User: The target is a family 2 glycosyltransferase from Bacillota, possibly just one domain of it, and the binder is a nanobody.

Target sequence: MITSIVVLTYNELDKTKQCIDSLYKHTKRDDYELIIVDNGSSDGTKAYIQSLSDVIFIDNEKNQGFAKGCNQGLNVATGADVLFLNNDTVLTPNWLEPLRKALHETDQVAW

Starting nanobody: QVQLQESGGGLVQAGGSLRLSCAASGNFRRILQMGWYRQAPGKERELVASILGDSDTNYADSVKGRFTISRDNAKNTVYLQMNSLKPEDTAVYYCAANDDPRRYTPILTEDRVSYWGQGTQVTVSS

Modelled complex:
């Protein structure tokens, strides 16, 4: 079972690096696919995302707003669950398991 | 290697309809972005429609309201329903796919295309 983790980005490169580093550190890679929707960053965020392995990158030229960015991620998601993760989040060990258990009672998107 | 195979082209009277299909086969991961280009004699190849994921579609102004792009996720197949066809729609139609997950843009631009089909002729007579 795969969780689709969608991260919206718009600048704030350092926060995004910290978020993604914590995700890689604390989440078993076989448990998720990572979808990053960049909403028109100009601070090197796009180049950073381009350097990542095994991610789905949606590269918008202009900021299209939060709702459209989330929908873009949802439209490409293939996981059984979808989780939207803010780029300023620093994840901790075993963060995903409790959320997946809660979602398995229903087929709902976690926001 | 990925192969794209178009079908559904042919000769049709103006005002008629055709449905093009393009199936992806070969050794590939899930292809999230597909689309249709066309080239009329003496013209540059132009984007007709593209789809990213299930429903993020884009259309050329000349076909909006008449053409609909859709896909079958299970079969990696994209369709182009062409209604109200005009003689100006006469062209070779090419299936296009982008299988590079790190290079998706909302519109499937030519520089993002990883694979092309061989093309199918659509001819609309007056």
């Amino acid at each position: 079972m795969i969780t689709s983790i969608v991260v919206l980005t718009y600048n704030e490169l350092d926060k995004t690096k910290q978020c993604i580093d914590s995700l890689y550190k604390h989440t078993k890679r076989d448990d998720y696919e990572l979808i990053i929707v960049d909403n028109g960053s100009s601070d090197g965020t796009k180049a950073y995302i381009q350097s990542l392995s095994d991610v789905i990158f949606i590269d918008n030229e202009k900021n299209q707003g939060f709702a459209k960015g989330c929908n873009q991620g949802l439209n490409v998601a293939t996981g059984a669950d979808v989780l939207f993760l803010n780029n300023d989040t620093v994840l901790t060990p075993n963060w995903l398991e409790p959320l997946r258990k809660a979602l398995h009672e229903t087929d709902q998107v976690a926001w | 290697q990925v192969q794209l195979q178009e079908s559904g082209g042919g000769l049709v009277q103006a005002g008629g309809s055709l449905r093009l299909s393009c199936a992806a086969s070969g050794n590939f991961r899930r292809i999230l972005q597909m689309g249709w280009y066309r080239q009329a004699p003496g013209k540059e190849r132009e984007l007709v429609a593209s789809i990213l994921g299930d429903s993020d579609t884009n259309y050329a102004d000349s076909v909006k309201g008449r053409f609909t792009i859709s896909r079958d996720n299970a079969k990696n197949t994209v369709y182009l329903q062409m209604n109200s066809l005009k003689p100006e729609d006469t062209a070779v139609y090419y299936c296009a796919a982008n299988d590079d997950p790190r290079r998706y843009t909302p519109i499937l631009t030519e520089d993002r295309v990883s694979y092309w089909g061989q093309g199918t002729q659509v001819t609309v007579s007056s």

Where does the nanobody sit?

Advisor: The site includes the target's strand from I56 to D59, helical residues Q50, Q72 and L74 to V76, and adjoining loops. Initially, the nanobody's CDR3 lies against the strand, while CDR1 and CDR2 reach the area around N75 and V76. Numbering is sequential along each chain, rather than by an antibody scheme. All structures and binding effects here are computed predictions, not measurements.

User: What does the binder mutation P101L, in CDR3, do?

Advisor: This candidate ranks better and becomes the parent sequence. Proline packs on target I56 and makes a backbone hydrogen bond with F57, whereas leucine only grazes V55. However, binder R102 now bonds to the F57 backbone, and binder R103 packs on F57 and D59. Removing the rigid proline may let these neighbours settle against the strand.

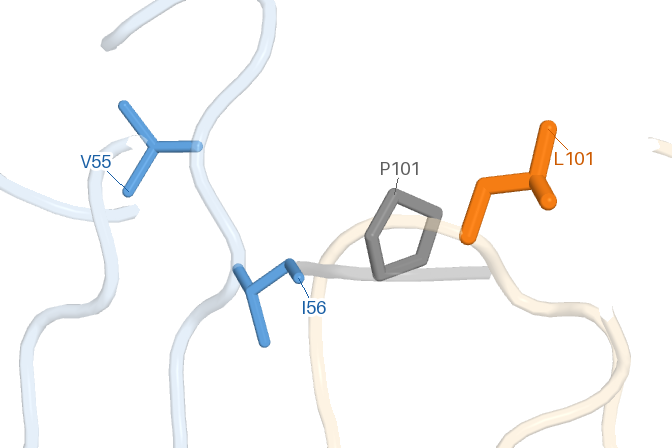
P101L beside target V55 and I56, with the old side chain gray, the new one orange and target residues blue. Each close-up shows one of several predicted models, with close polar atoms joined by dashes; a bond that most other predictions lack is treated as absent in the text.

User: How about D56T in CDR2 together with R103K in CDR3?

Advisor: Predicted binding is greatly reduced. In the parent, binder D56 lightly touches target Q72 and N75, while R103 packs on F57 and D59 and forms a salt bridge with D59. The candidate has no reliable placement. Lysine keeps the charge but lacks arginine's broad, flat tip, though either mutation could be responsible.

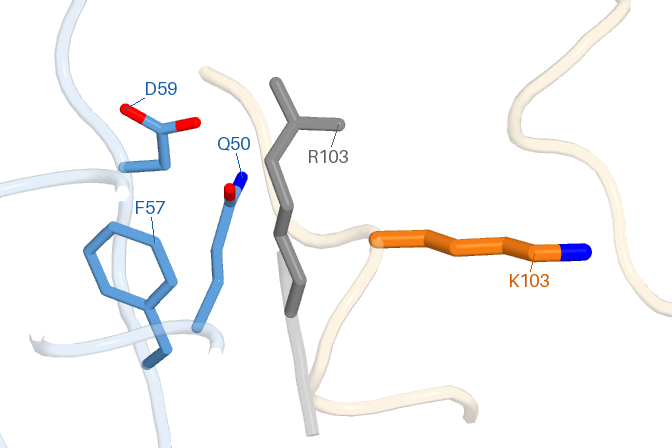
R103K with target Q50, F57 and D59.

User: And R30S in CDR1 with G53S in CDR2?

Advisor: The pair ranks far worse, with no dependable binding position. Binder R30 in the parent forms a salt bridge with target E33, hydrogen bonds to the V76 backbone and T78, and packs on T78. G53 just brushes N75 and V76. Shortening one residue could lose contacts and enlarging the other could cause crowding, but this candidate cannot separate the effects.

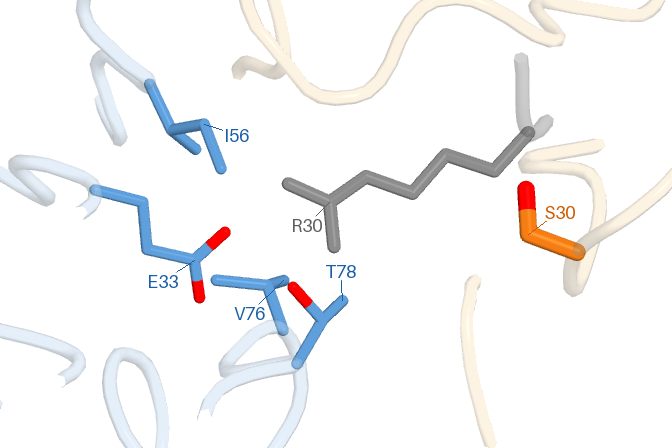
R30S with target E33, I56, V76 and T78.

User: What happens with R102V?

Advisor: It ranks worse. The parent's arginine hydrogen bonds to the backbone of target Q50 and L52, and its own backbone pairs with F57. With valine, the model is unsure where the binder sits. A short, nonpolar side chain cannot offer arginine's long-range hydrogen bonds, which plausibly matters here.

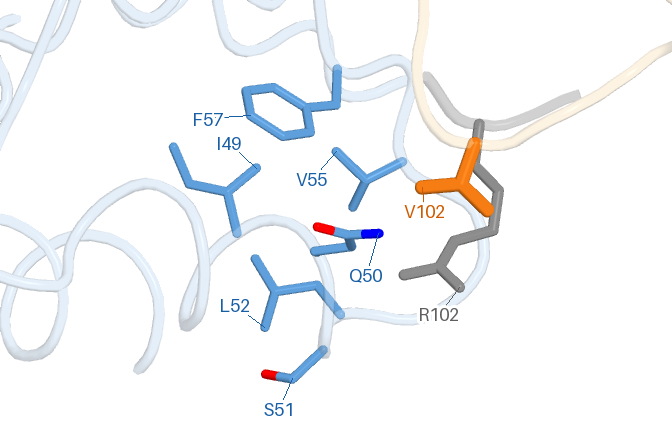
R102V with target I49, Q50, S51, L52, V55 and F57.

User: Further along CDR3, what about P106V?

Advisor: Predicted binding is reduced. Proline skims target D59, N60 and Q72, and valine skims only N60 and Q72. Over in CDR2, binder D54 loses its backbone hydrogen bond with target N75. With so little direct contact, this proline may serve mainly to shape the loop.

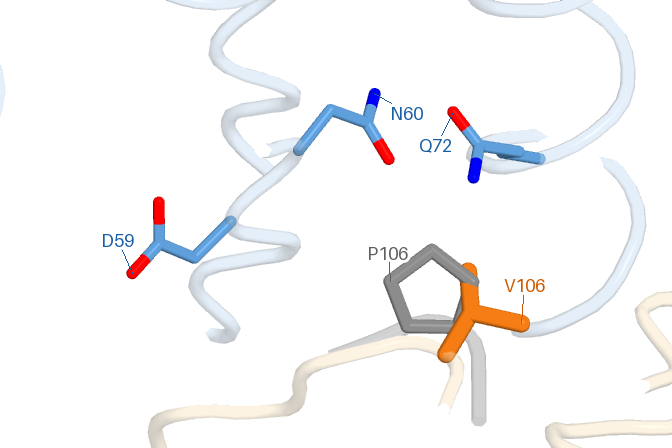
P106V with target D59, N60 and Q72.

User: How does S55G in CDR2 fare?

Advisor: It ranks much worse than the parent sequence. Serine hydrogen bonds to target N75, and the glycine candidate has no convincing docked arrangement. Glycine removes the hydroxyl and adds flexibility, and either could loosen CDR2's hold.

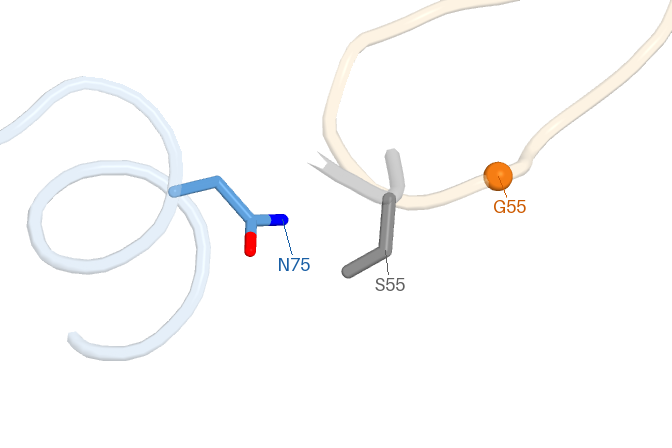
S55G beside target N75.

User: What if R102G and Y104R are combined in CDR3?

Advisor: Predicted binding is sharply reduced. In the parent, R102 bonds to the backbone of target Q50, L52 and F57, while Y104 packs on I56 and pairs backbone to backbone with F57 and D59. The candidate cannot be placed with confidence. It gives up both a long polar side chain and an aromatic ring along the strand, and their shares of the loss are unknown.

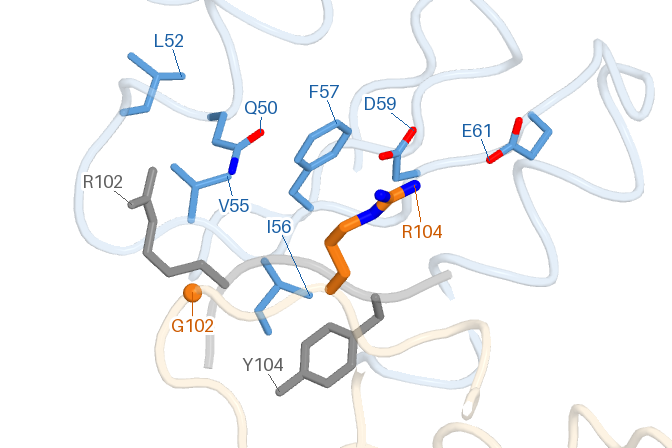
Y104R and R102G, with the variant laid onto the parent's pose, near target Q50, L52, V55, I56, F57, D59 and E61.

User: What does D54R in the binder's CDR2 do?

Advisor: Predicted binding is improved, and the mutation carries forward. Aspartate makes a backbone hydrogen bond with target N75. Arginine keeps it and also bonds to the backbone of L74 and A77. This is the end of a helix, where exposed carbonyls typically suit a positive hydrogen bond donor, a likely reason for the gain. Elsewhere, binder R29 gains a salt bridge with the target's own D54, while binder R30 loses its bond to V76.

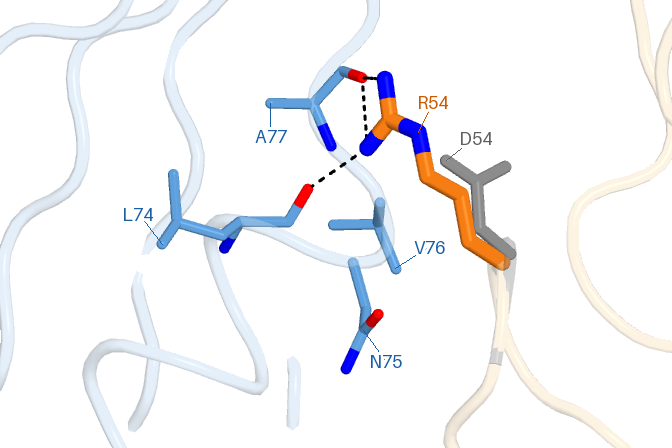
D54R with target L74, N75, V76 and A77.

User: Next door, what about S55V?

Advisor: The candidate ranks worse. Serine's hydrogen bond to target N75 gives way to a faint touch from valine. Binder R54 also loses its bond to target L74, and binder R29 its salt bridge. Since neither valine nor glycine matches serine, the hydroxyl is probably what counts.

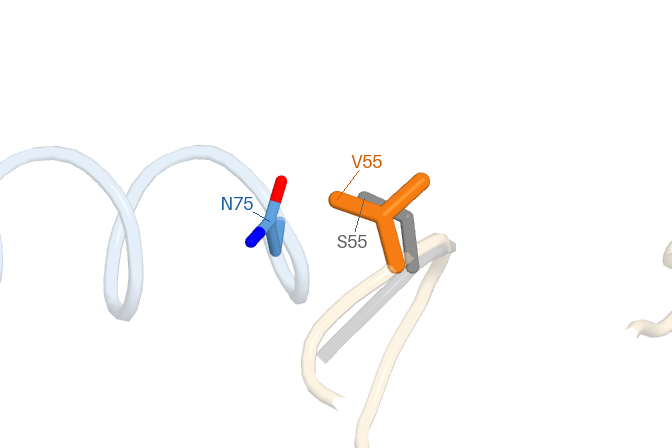
S55V beside target N75.

User: How do R30P in CDR1 and L101R in CDR3 do together?

Advisor: They rank better, giving a new parent sequence. Binder R30's salt bridge with target E33 and its contacts with T78 disappear, and proline makes no lasting contact. At 101, leucine's light touch on target V55 and I56 becomes arginine packing on I56. Binder R29 loses its salt bridge, and R102 its backbone bond with target F57. These contacts do not explain the gain, and this candidate alone credits neither mutation.

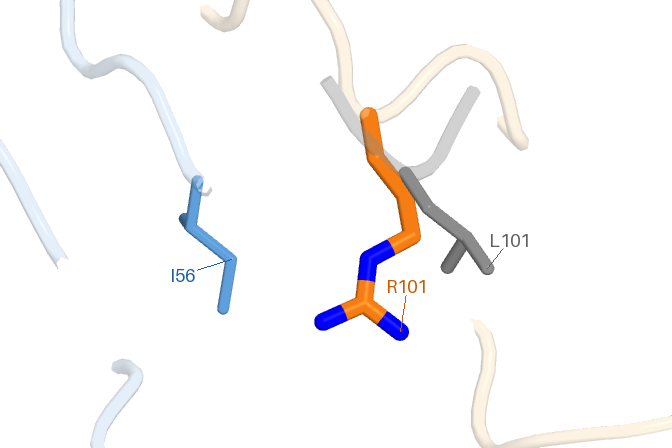
L101R beside target I56.

User: And the binder's L52V, in CDR2?

Advisor: That ranks far worse. Leucine packs on target V76, whereas valine leaves the binder's position uncertain. Both are hydrophobic, but valine is shorter and branches closer to the backbone, so it may fail to reach V76.

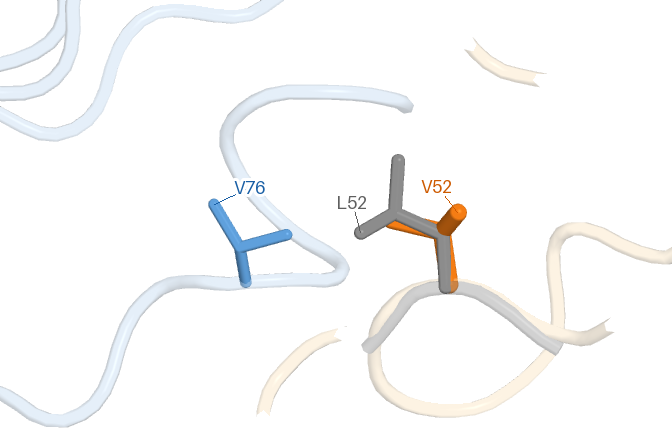
L52V beside target V76.

User: What is the effect of Y104H?

Advisor: It greatly reduces predicted binding. Histidine retains tyrosine's backbone hydrogen bonds with target F57 and D59 but no longer packs on I56. Backbone pairing alone therefore seems insufficient, and the smaller, more polar ring is probably a poor cover for that hydrophobic side chain.

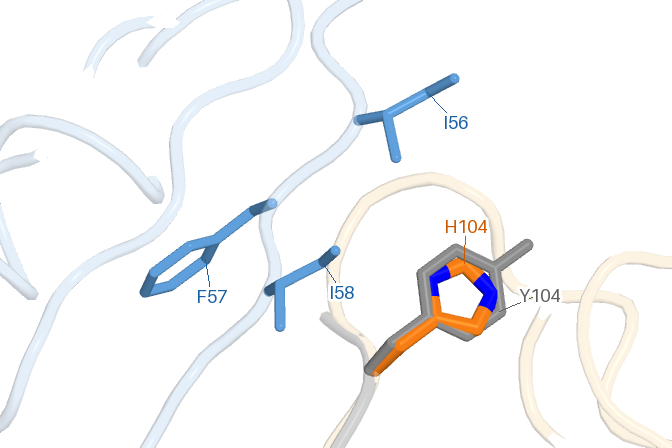
Y104H with target I56, F57 and I58.

User: How does R54G compare with the parent?

Advisor: It ranks worse. Glycine preserves the backbone bond with target N75, but arginine's bonds to L74 and A77 vanish. This supports the idea that the side chain earns its place by reaching the helix end.

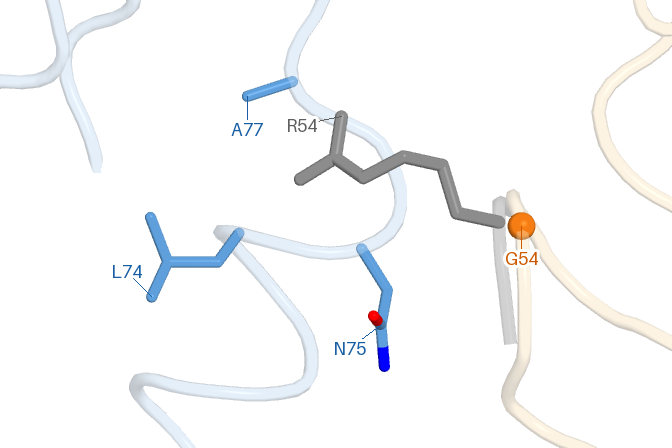
R54G with target L74, N75 and A77.

User: What about D56S in CDR2?

Advisor: Predicted binding is reduced. Aspartate has only glancing contact with target Q72 and N75, while serine hydrogen bonds to N75. The contacts leave this result unexplained, and an added hydrogen bond evidently does not guarantee a better candidate.

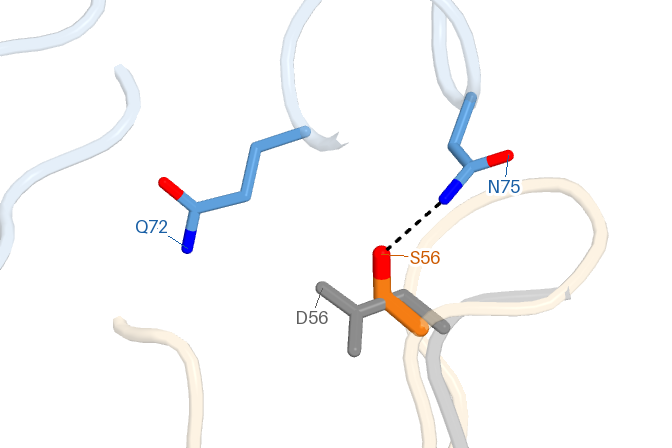
D56S with target Q72 and N75.

User: And G53L?

Advisor: This mutation ranks far worse. Glycine sits just within reach of target N75 and V76, and leucine yields no trustworthy placement. There may be no room for a side chain, or the loop may need a bend that glycine allows. Either would fit the earlier candidate containing G53S, though that one also carries R30S.

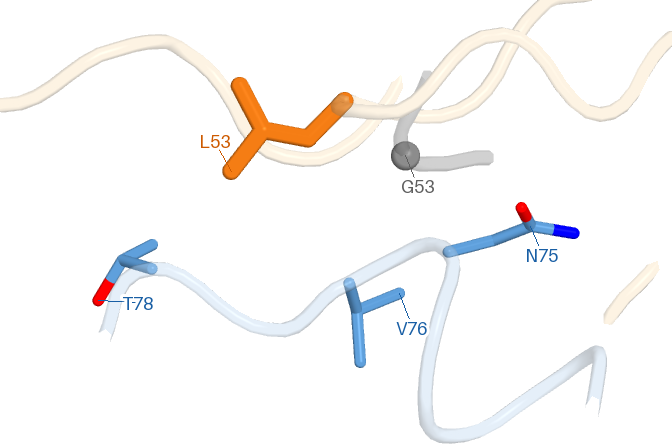
G53L with target N75, V76 and T78.

User: What does R54P do?

Advisor: It reduces predicted binding. Proline packs on target N75, but arginine's bonds to L74, N75 and A77 are gone. Binder L52 picks up a backbone hydrogen bond to N75, apparently too little to compensate. Like aspartate and glycine, proline has no side chain donor to offer the helix end.

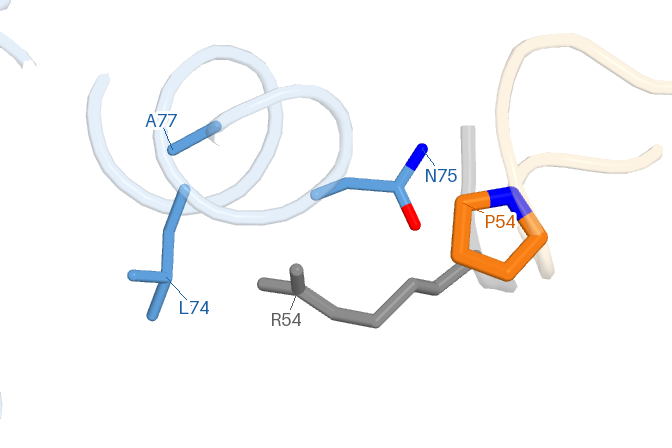
R54P with target L74, N75 and A77.

User: What happens with R101L, which restores the leucine?

Advisor: It ranks better and is adopted as the parent sequence. Arginine packs on target I56, while leucine merely brushes Q50. Binder R102, however, regains its backbone bond with target F57 and forms a salt bridge with target D54. As with P101L, leucine seems to help through its neighbours. This candidate also differs from the earlier D54R parent only by R30P and outranks it, so the proline is beneficial in its own right.

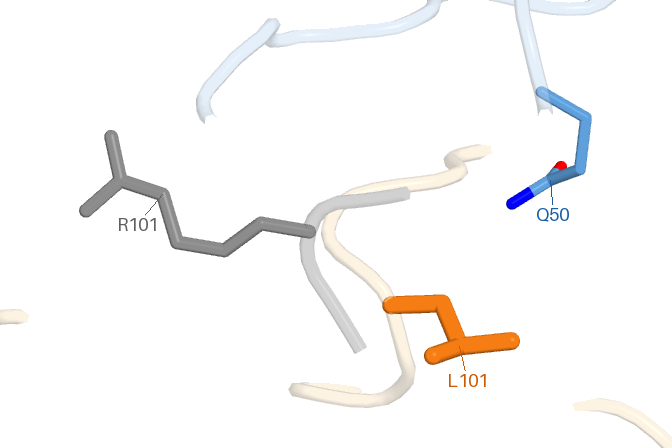
R101L near target Q50, with the old binder laid onto the new pose.

User: How about R103Q?

Advisor: Predicted binding is reduced. Arginine packs on target F57 and D59 and makes a salt bridge with D59. Glutamine still packs on F57 and hydrogen bonds to Q50 and D59, but it is uncharged. Binder R102 also loses its salt bridge with target D54. Neutral hydrogen bonds appear not to replace these charge pairs.

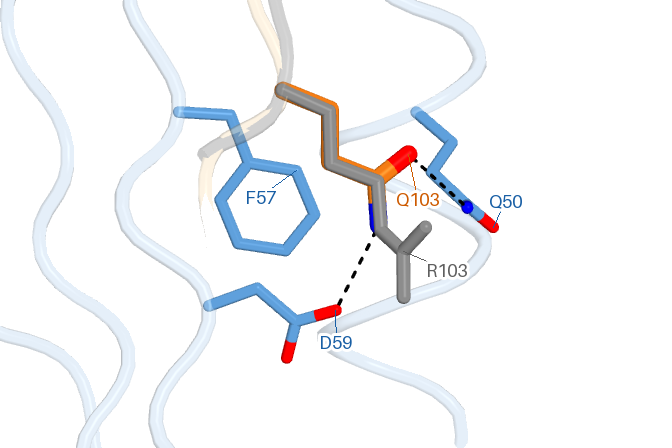
R103Q with target Q50, F57 and D59.

User: And T105G in CDR3?

Advisor: It ranks far worse. Threonine and glycine alike hardly contact target D59, but their neighbours shift. Binder L101 takes over the backbone bond to target F57 from R102, R102 loses its salt bridge, and R103 stops packing on F57. Threonine probably keeps the loop aligned with the strand in a way flexible glycine cannot.

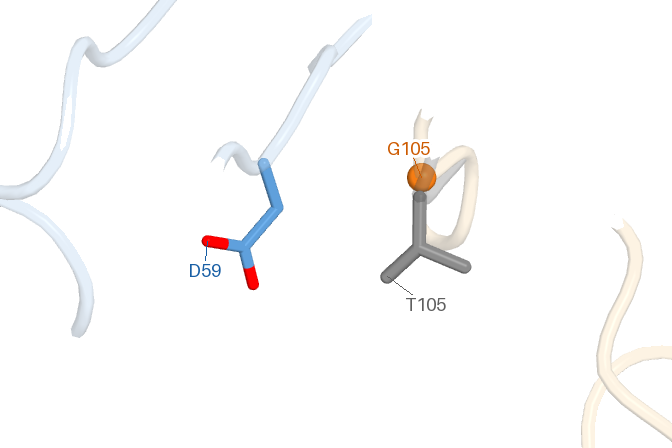
T105G beside target D59.

User: Which design is best overall?

Advisor: The one carrying R30P, D54R and P101L. It ranks far better than the start, and its predicted interface is moderately confident.

Final nanobody: QVQLQESGGGLVQAGGSLRLSCAASGNFRPILQMGWYRQAPGKERELVASILGRSDTNYADSVKGRFTISRDNAKNTVYLQMNSLKPEDTAVYYCAANDDLRRYTPILTEDRVSYWGQGTQVTVSS

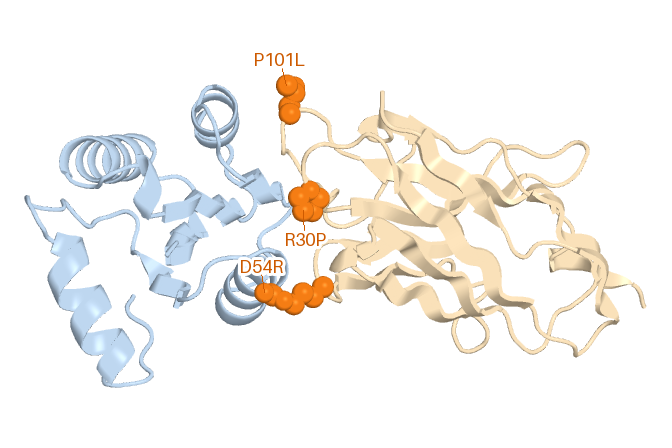
The whole final complex, with the target pale blue, the binder pale orange and side chains that differ from the start as orange spheres.

User: So what does this target want from a binder?

Advisor: The predictions favor a hold on both the strand and the helix end. At the strand, they favor CDR3 backbone pairing with target F57 and D59, with a large aromatic side chain, binder Y104, on target I56. Binder L32 also packs on I56, though no candidate varies it. Long, positive side chains suit binder 102 and 103, where arginines pair with target D54 and D59.

At the helix end, they favor binder L52 for hydrophobic packing on target V76, R54 for donating hydrogen bonds to the L74 and A77 backbone, and the small hydroxyl of S55 for N75. Aspartate at binder 56, beside target N75, is preferred to serine.

Residues with little direct contact matter too, probably through loop shape: the predictions favor binder P30, G53, L101, T105 and P106. They argue against bulk at 53, smaller side chains at 52 and 104, neutral replacements for the arginines at 54, 102 and 103, and glycine at 55 or 105.